Target, a hemerythrin family protein from a Bacteroidales bacterium: MSNCKTIVWSEELTVNEGRIDNQHKEIFEIINSFVFENEINSGAAKLAELLSKLTDYSLVHFKEEEHYMKVNKFPHIAEHRALHKYYIKRVALFNLNYSNIIPTNSDEVCEFLIKWWIKHILEQDFKYKLHIDQIR

Starting minibinder, 64 residues: NNQERKDEADYLAVPMIVEFSKKRRGKPPLSKEEKLEEFEKFLKELGYSDEQVEDLLDVMREIV

Here is the predicted structure of the unmutated complex.
């Protein structure tokens, strides 16, 4: 039984900044496309395409999010950036492995994406949310 | 300094790995050693300096 299921952004996940919330929603839409294509067994090439799209968007999102933290003087930007770098390197490796027409572990990749994003928002992005809320 | 150099390598390496992955699509899987050798060839074909290639390979070593 796979935990690769559609995810939905809800108000519980807000970081109280509409631009960043919208980017998180877009990331969830890309992951949900991966969930769908995985469910219908679209194959390694289609999944690799979605991982490339996710990586490209995540890089843009992380740079904008890190800038938001910097402008608001969040004191732990370096630690947060390290988590972003770990994620994008991890997903880049998944992408490389799918490009080689290897027997897929796509359920595990899907579960990683879902768990990482929800956990990262609630545990790490909320740190800058709480910091910034206190100075508003 | 070393942290700024590392940061630049991390941010450049990921897009390069994605482009490398696109070029590899449909080809047989590579071993860890072959990934490093083929990525090095890819970077040199793009014209990166020896120093840049070494920095970008270090990032690939971390993840493979």
């Amino acid at each position: 039984m796979s935990n690769c299921k559609t995810i939905v952004w809800s108000e519980e996940l807000t970081v109280n900044e509409g631009r960043i919330d919208n980017q998180h929603k877009e990331i969830f839409e890309i992951i949900n496309s991966f969930v769908f294509e995985n469910e219908i067994n679209s194959g390694a090439a289609k999944l690799a395409e979605l991982l490339s799209k996710l990586t490209d968007y995540s890089l843009v999102h992380f740079k904008e999010e890190e800038h938001y933290m910097k402008v608001n003087k969040f004191p732990h930007i370096a630690e947060h950036r390290a988590l972003h770098k770990y994620y994008i390197k991890r997903v880049a490796l998944f992408n490389l492995n799918y490009s080689n027409i290897i027997p897929t572990n796509s359920d595990e990749v899907c579960e990683f994406l879902i768990k990482w994003w929800i956990k990262h928002i609630l545990e790490q992005d909320f740190k800058y949310k709480l910091h910034i809320d206190q100075i508003r | 300094n070393n942290q700024e150099r590392k940061d630049e390598a991390d941010y450049l390496a990921v897009p390069m790995i994605v482009e490398f992955s696109k070029k590899r699509r449909g080809k047989p899987p590579l071993s860890k050693e072959e990934k490093l050798e083929e990525f090095e060839k890819f970077l040199k074909e793009l014209g990166y300096s020896d120093e840049q290639v070494e920095d970008l390979l270090d990032v690939m070593r971390e993840i493979v």

The site was mostly helical, with a hydrophobic patch of target Leu59, Ile88, Ala92, Leu93 and Leu96 bordered by Glu66, Arg81, Lys85 and Lys89. The binder laid helix 1 across it, supported by the following loop and helices 2 and 3. All structures and binding outcomes here were computed, and none came from an assay.

## Variant 1

Introduced into the binder, p.Val53Thr conserved predicted affinity. Neither side chain at this helix 3 position made steady contact with the target, and the starting design remained the current lead.

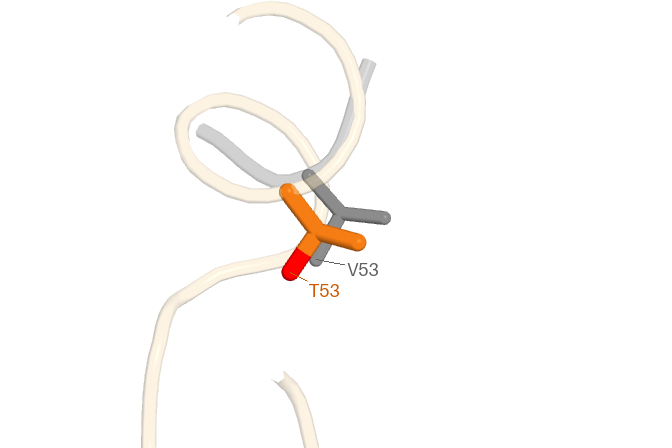
The p.Val53Thr site, old side chain gray and new orange, with no target residue (blue in other close-ups) near enough to draw. Throughout, dashed lines are the polar contacts of just the one model drawn; the text goes by what most predictions agree on, which may be fewer bonds.

## Variant 2

The prediction was that p.Val14Phe with p.Ile63Ala greatly weakened binding. Binder Val14 had rested against target Ile88 and Lys89, and binder Ile63 against target Lys89 and Leu93. The variant could not be placed reliably, so crowding at one position and lost packing at the other were only possibilities.

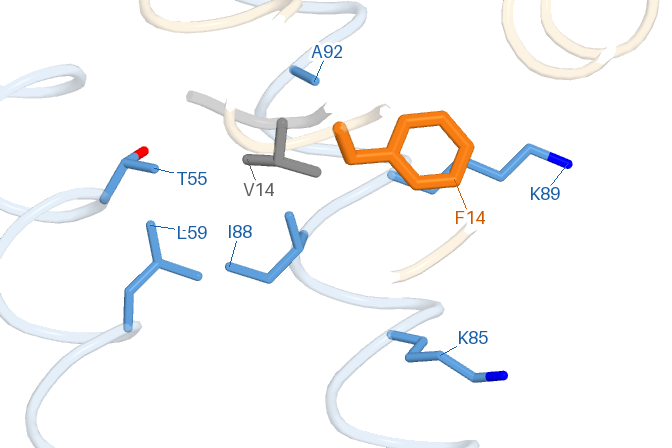
The p.Val14Phe site with target Ile88, Lys89 and Ala92.

## Variant 3

Relative to the current lead, p.Arg25Tyr with p.Ile63Trp was predicted to bind worse. Aromatic rings replaced the binder's loop arginine, beside target Ala48, and its helix 3 isoleucine. No dependable pose emerged to show which was the problem.

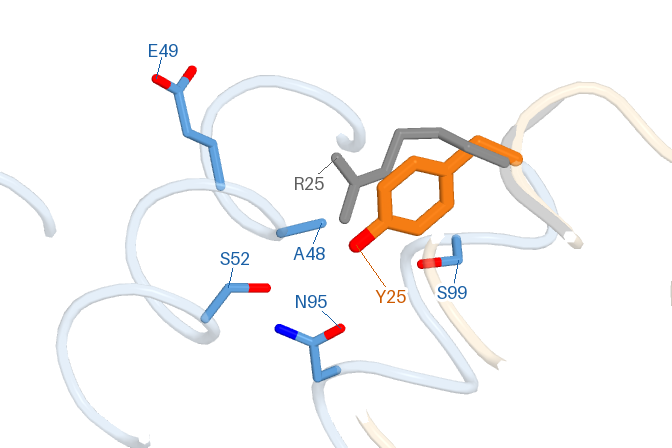
The p.Arg25Tyr variant laid onto the earlier design's pose, with target Ala48 and Ser52.

## Variant 4

Together, p.Lys35Leu and p.Glu54Ser improved predicted affinity. In binder helix 2, Lys35 had touched target Leu96 and hydrogen-bonded to Asn97; leucine lay against target Leu96 and Asn100, perhaps suiting that partly nonpolar surface. Binder position 54 had no steady contact either way. Binder Asp7 gained a salt bridge to target Arg81, although two hydrogen bonds to the target backbone disappeared. Both mutations were carried forward.

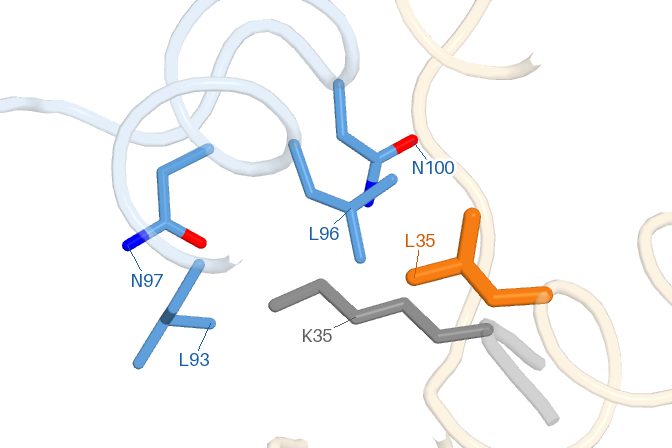
The p.Lys35Leu site with target Leu96, Asn97 and Asn100.

## Variant 5

Modelling suggested that p.Pro29Leu with p.Leu35Asn weakened binding. Binder position 29 still touched target Asn100, but Asn35 gave up leucine's contacts with target Leu96 and Asn100, plausibly because an amide packs poorly there.

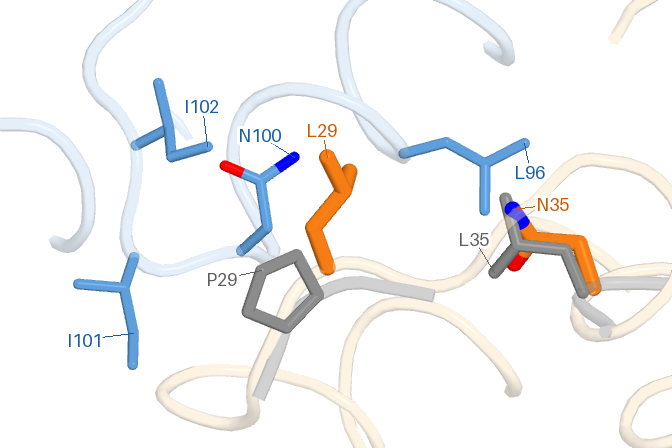
The p.Pro29Leu and p.Leu35Asn sites with target Leu96 and Asn100.

## Variant 6

Against the current lead, p.Leu30Gln with p.Leu35Phe was expected to bind far worse. Binder position 30 lost its backbone hydrogen bond to target Asn100. The phenylalanine met target Ile101 instead of Leu96 and Asn100, perhaps being too large for leucine's place.

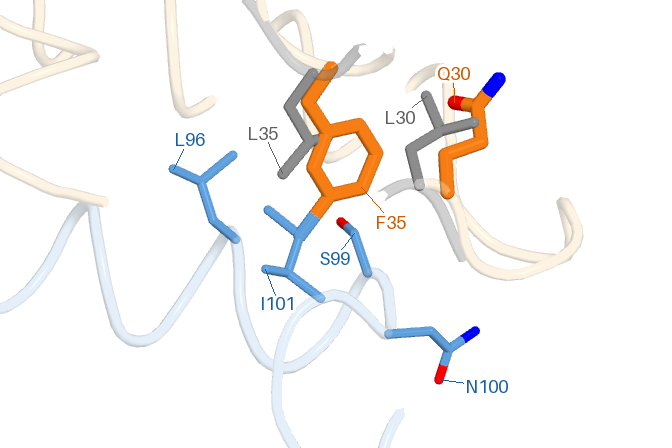
The p.Leu35Phe and p.Leu30Gln sites with target Leu96, Asn100 and Ile101.

## Variant 7

Introducing p.Val14Trp and p.Ser21Gln compromised computed affinity. Where valine had touched target Ile88 and Ala92, tryptophan spread over Lys89, Ala92, Leu93 and Leu96. Binder position 21 moved from target Asn95 to Leu96. The pose shifted and binder Asp10 lost its salt bridge to target Lys89, suggesting that the added bulk displaced the helix.

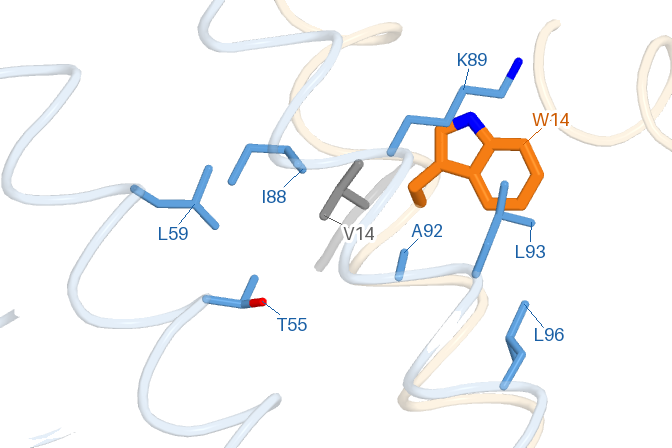
The p.Val14Trp site with target Lys89, Ala92, Leu93 and Leu96.

## Variant 8

The prediction for p.Tyr11His with p.Ser21Leu was much weaker binding. Binder Tyr11 had nestled against target Leu59, Arg81, Lys85 and Ile88 and hydrogen-bonded to Glu66. Histidine held none of these, probably for lack of reach. Binder Leu21 added contact with target Leu96, without rescuing the pair.

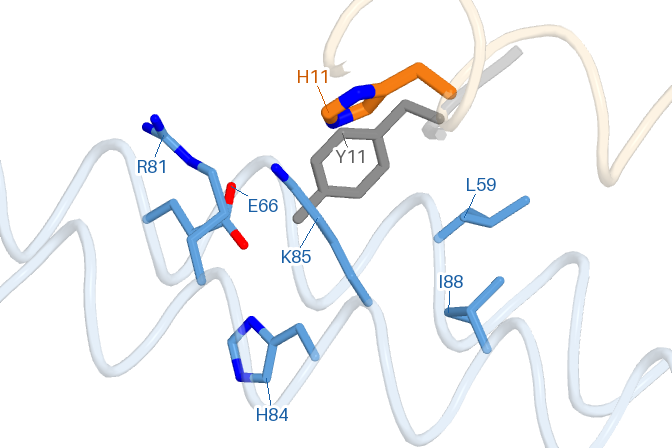
The p.Tyr11His site with target Leu59, Glu66 and Ile88.

## Variant 9

Compared with the current lead, p.Val14Gln with p.Lys22Gln was predicted to bind far worse. Binder Lys22 had only grazed target Ser52 and Asp56, whereas binder Val14 sat on the hydrophobic patch. Burying an amide there may have been costly, but there was no trustworthy pose to inspect.

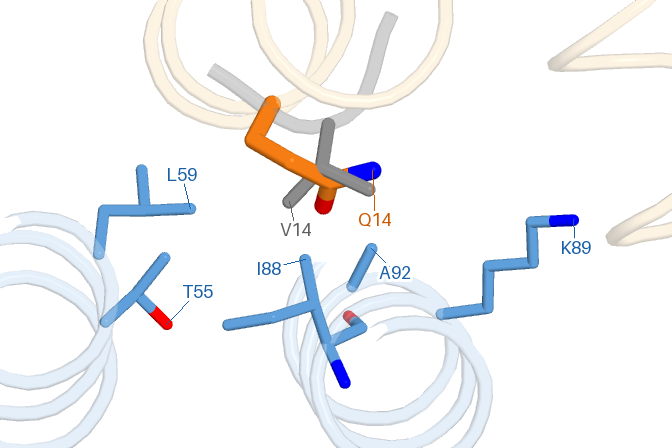
The p.Val14Gln site with target Leu59, Ile88 and Ala92.

## Variant 10

With p.Ser21Glu and p.Pro28Phe, modelled affinity fell. The glutamate kept contact with target Asn95 and added a hydrogen bond to Ser99, while binder position 28 still only brushed target Asn100. Lost packing by binder Ile17, Val18 and Glu62 may have outweighed the new bond.

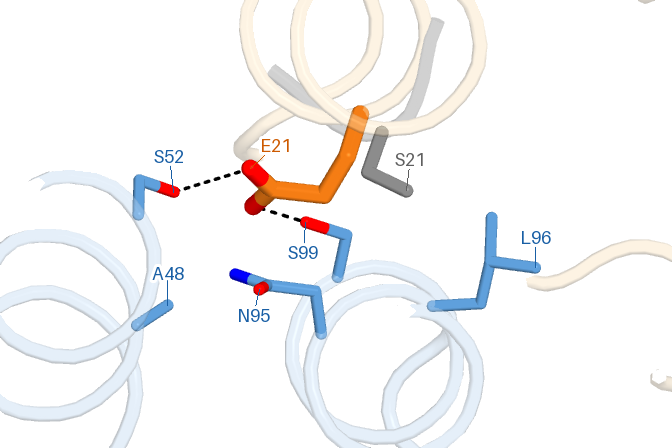
The p.Ser21Glu site with target Asn95 and Ser99.

## Variant 11

The calculations indicated that p.Val14Ala with p.Glu62Trp weakened binding. Alanine reached target Ile88 but no longer Ala92. Tryptophan lay against target Tyr86 and Lys89, forfeiting glutamate's salt bridge to that lysine. Either loss could have mattered.

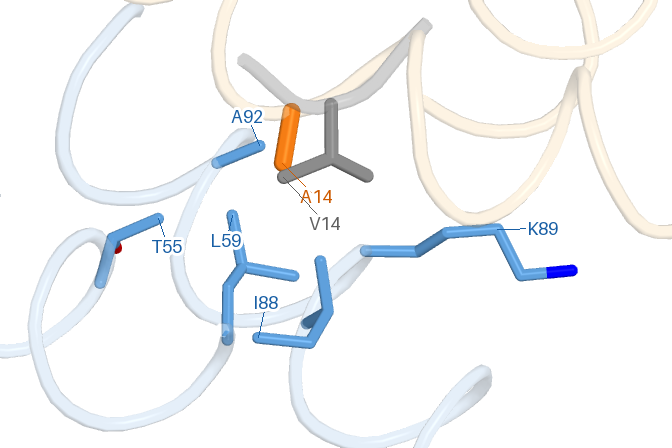
The p.Val14Ala site with target Ile88 and Ala92.

## Variant 12

Relative to the current lead, p.Pro15Ala with p.Val59Thr was predicted to bind better. Alanine only skimmed target Leu59, where proline had packed, and binder position 59 stayed marginal to target Lys89. Binder Asp7 and Tyr11 gained packing against target Lys85 and Glu66, respectively. Removing a proline may have regularized helix 1, though neither mutation was tested alone. Both were kept.

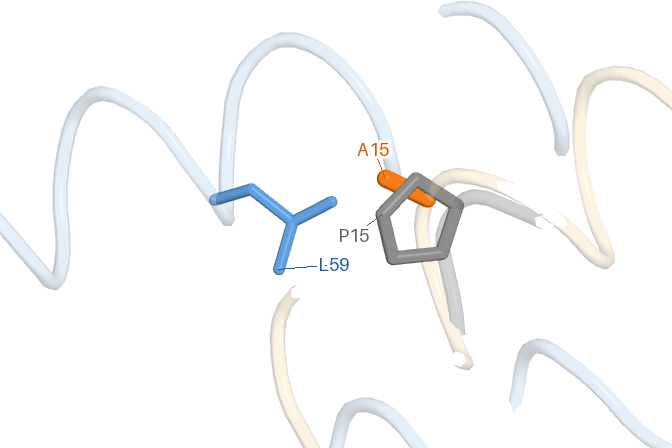
The p.Pro15Ala site with target Leu59.

## Variant 13

Placed in helix 1, p.Leu12Gln conserved computed affinity. Neither leucine nor glutamine engaged the target steadily, and the mutation was not retained.

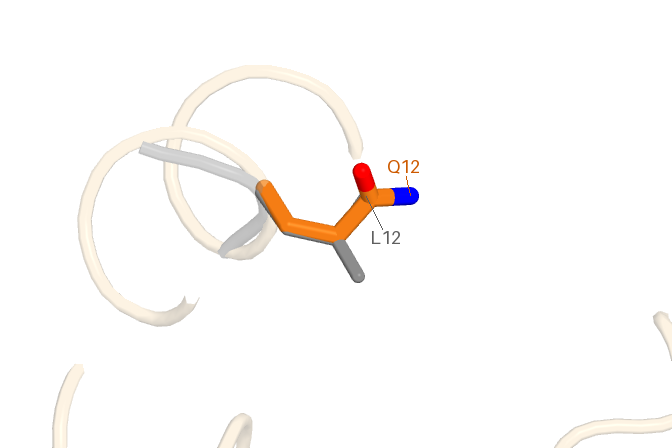
The p.Leu12Gln site, with no target residue near enough to draw.

## Variant 14

The expectation from modelling was that p.Tyr11Asn with p.Ile17Phe sharply weakened binding. Asparagine kept only target Leu59, losing tyrosine's contacts with Lys63, Glu66, Lys85 and Ile88, hydrogen bond included. Binder position 17 still touched target Leu96, though binder Met60 no longer did. As with histidine, the shorter side chain at position 11 seemed unable to span the site.

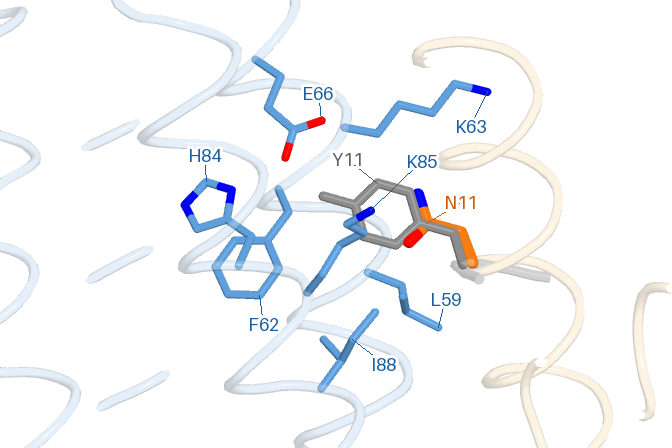
The p.Tyr11Asn site with target Leu59, Glu66 and Ile88.

## Variant 15

Beside the current lead, p.Asp10Pro with p.Ile63Met was expected to bind worse. Proline removed aspartate's salt bridges to target Lys85 and Lys89 and may have strained helix 1. Methionine kept target Lys89 and Leu93 and added Ala92, but the pair still lost ground.

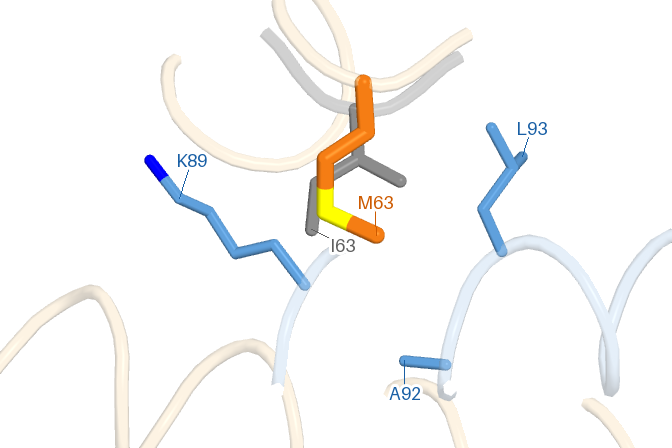
The p.Ile63Met site with target Lys89, Ala92 and Leu93.

## Variant 16

Introduced together, p.Ile17Tyr and p.Arg25His severely compromised predicted affinity. Binder Arg25 had hydrogen-bonded to target Ser52 and the Ala48 backbone; the shorter histidine merely touched Ala45. Tyrosine added target Ala92 to its Leu96 contact, but binder Phe20 and Met60 both left that leucine, possibly crowded out.

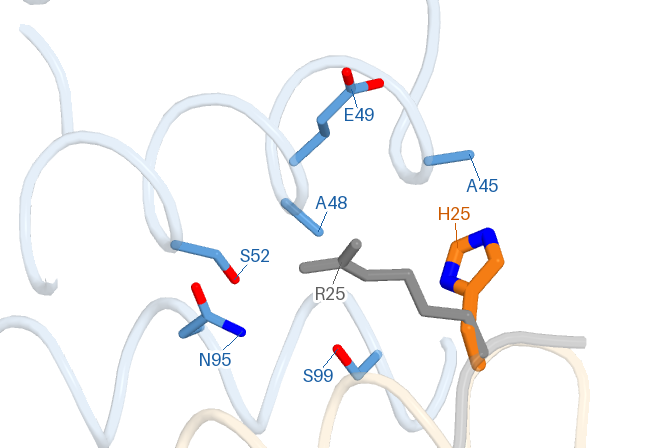
The p.Arg25His site with target Ala45, Ala48 and Ser52.

## Variant 17

The prediction was that p.Ala15Val with p.Pro29Phe left binding about unchanged. Valine, like alanine, scarcely reached target Leu59. Phenylalanine traded proline's contact with target Ile101 for Asn100 and Ile102, apparently an even exchange. Neither was kept.

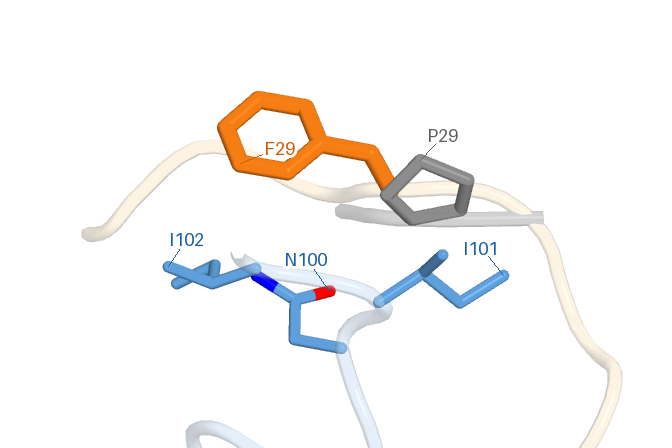
The p.Pro29Phe site with target Asn100, Ile101 and Ile102.

## Variant 18

Relative to the current lead, p.Leu57Met was predicted to bind better, and it was kept. Neither side chain at this helix 3 position had steady target contact, so direct contacts did not explain the gain. Binder Tyr11, Ile17 and Ser21 picked up target Phe62, Ala92 and Asn95, respectively, perhaps through repacking within the binder.

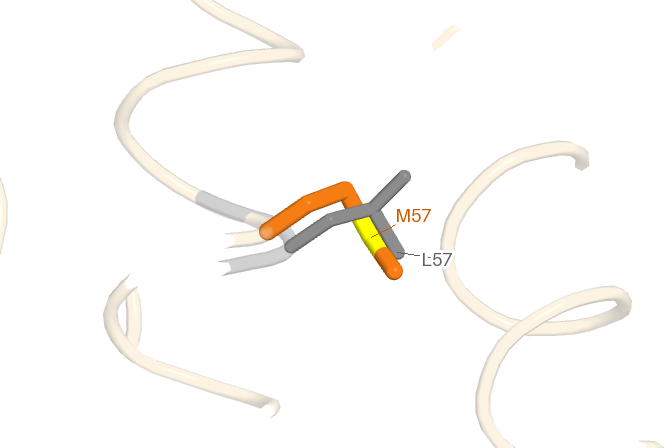
The p.Leu57Met site, with no target residue near enough to draw.

## The final design

Variant 18 was the best overall: NNQERKDEADYLAVAMIVEFSKKRRGKPPLSKEELLEEFEKFLKELGYSDEQVSDLMDTMREIV

It carried p.Pro15Ala, p.Lys35Leu, p.Glu54Ser, p.Leu57Met and p.Val59Thr, had a confidently modelled interface, and was predicted to bind far better than the start.

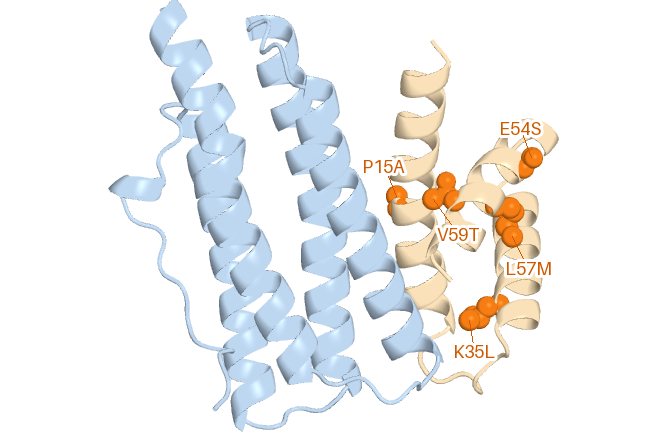
The final complex, target pale blue and binder pale orange, with side chains that differ from the start as orange spheres.

## What the target wanted

The predictions favored an interface carried by binder helix 1. Tyrosine at position 11 spanned target Leu59 and Ile88 and hydrogen-bonded to Glu66, while a compact valine at 14 fitted the hydrophobic patch. Acidic binder residues at 7, 10 and 62 met target Arg81, Lys85 and Lys89, and hydrophobic ones at 17, 20, 60 and 63 covered target Ala92, Leu93 and Leu96. In the binder loop, Arg25 and the Leu30 backbone supplied hydrogen bonds.

The predicted gains came around this core, in variants with leucine at binder position 35, alanine for proline at 15, or methionine at 57. The predictions disfavored variants that shortened binder Tyr11 or Arg25, made Val14 larger, smaller or polar, or removed salt bridges to the target lysines. All those mutations came paired with others, so their individual costs remained inferences.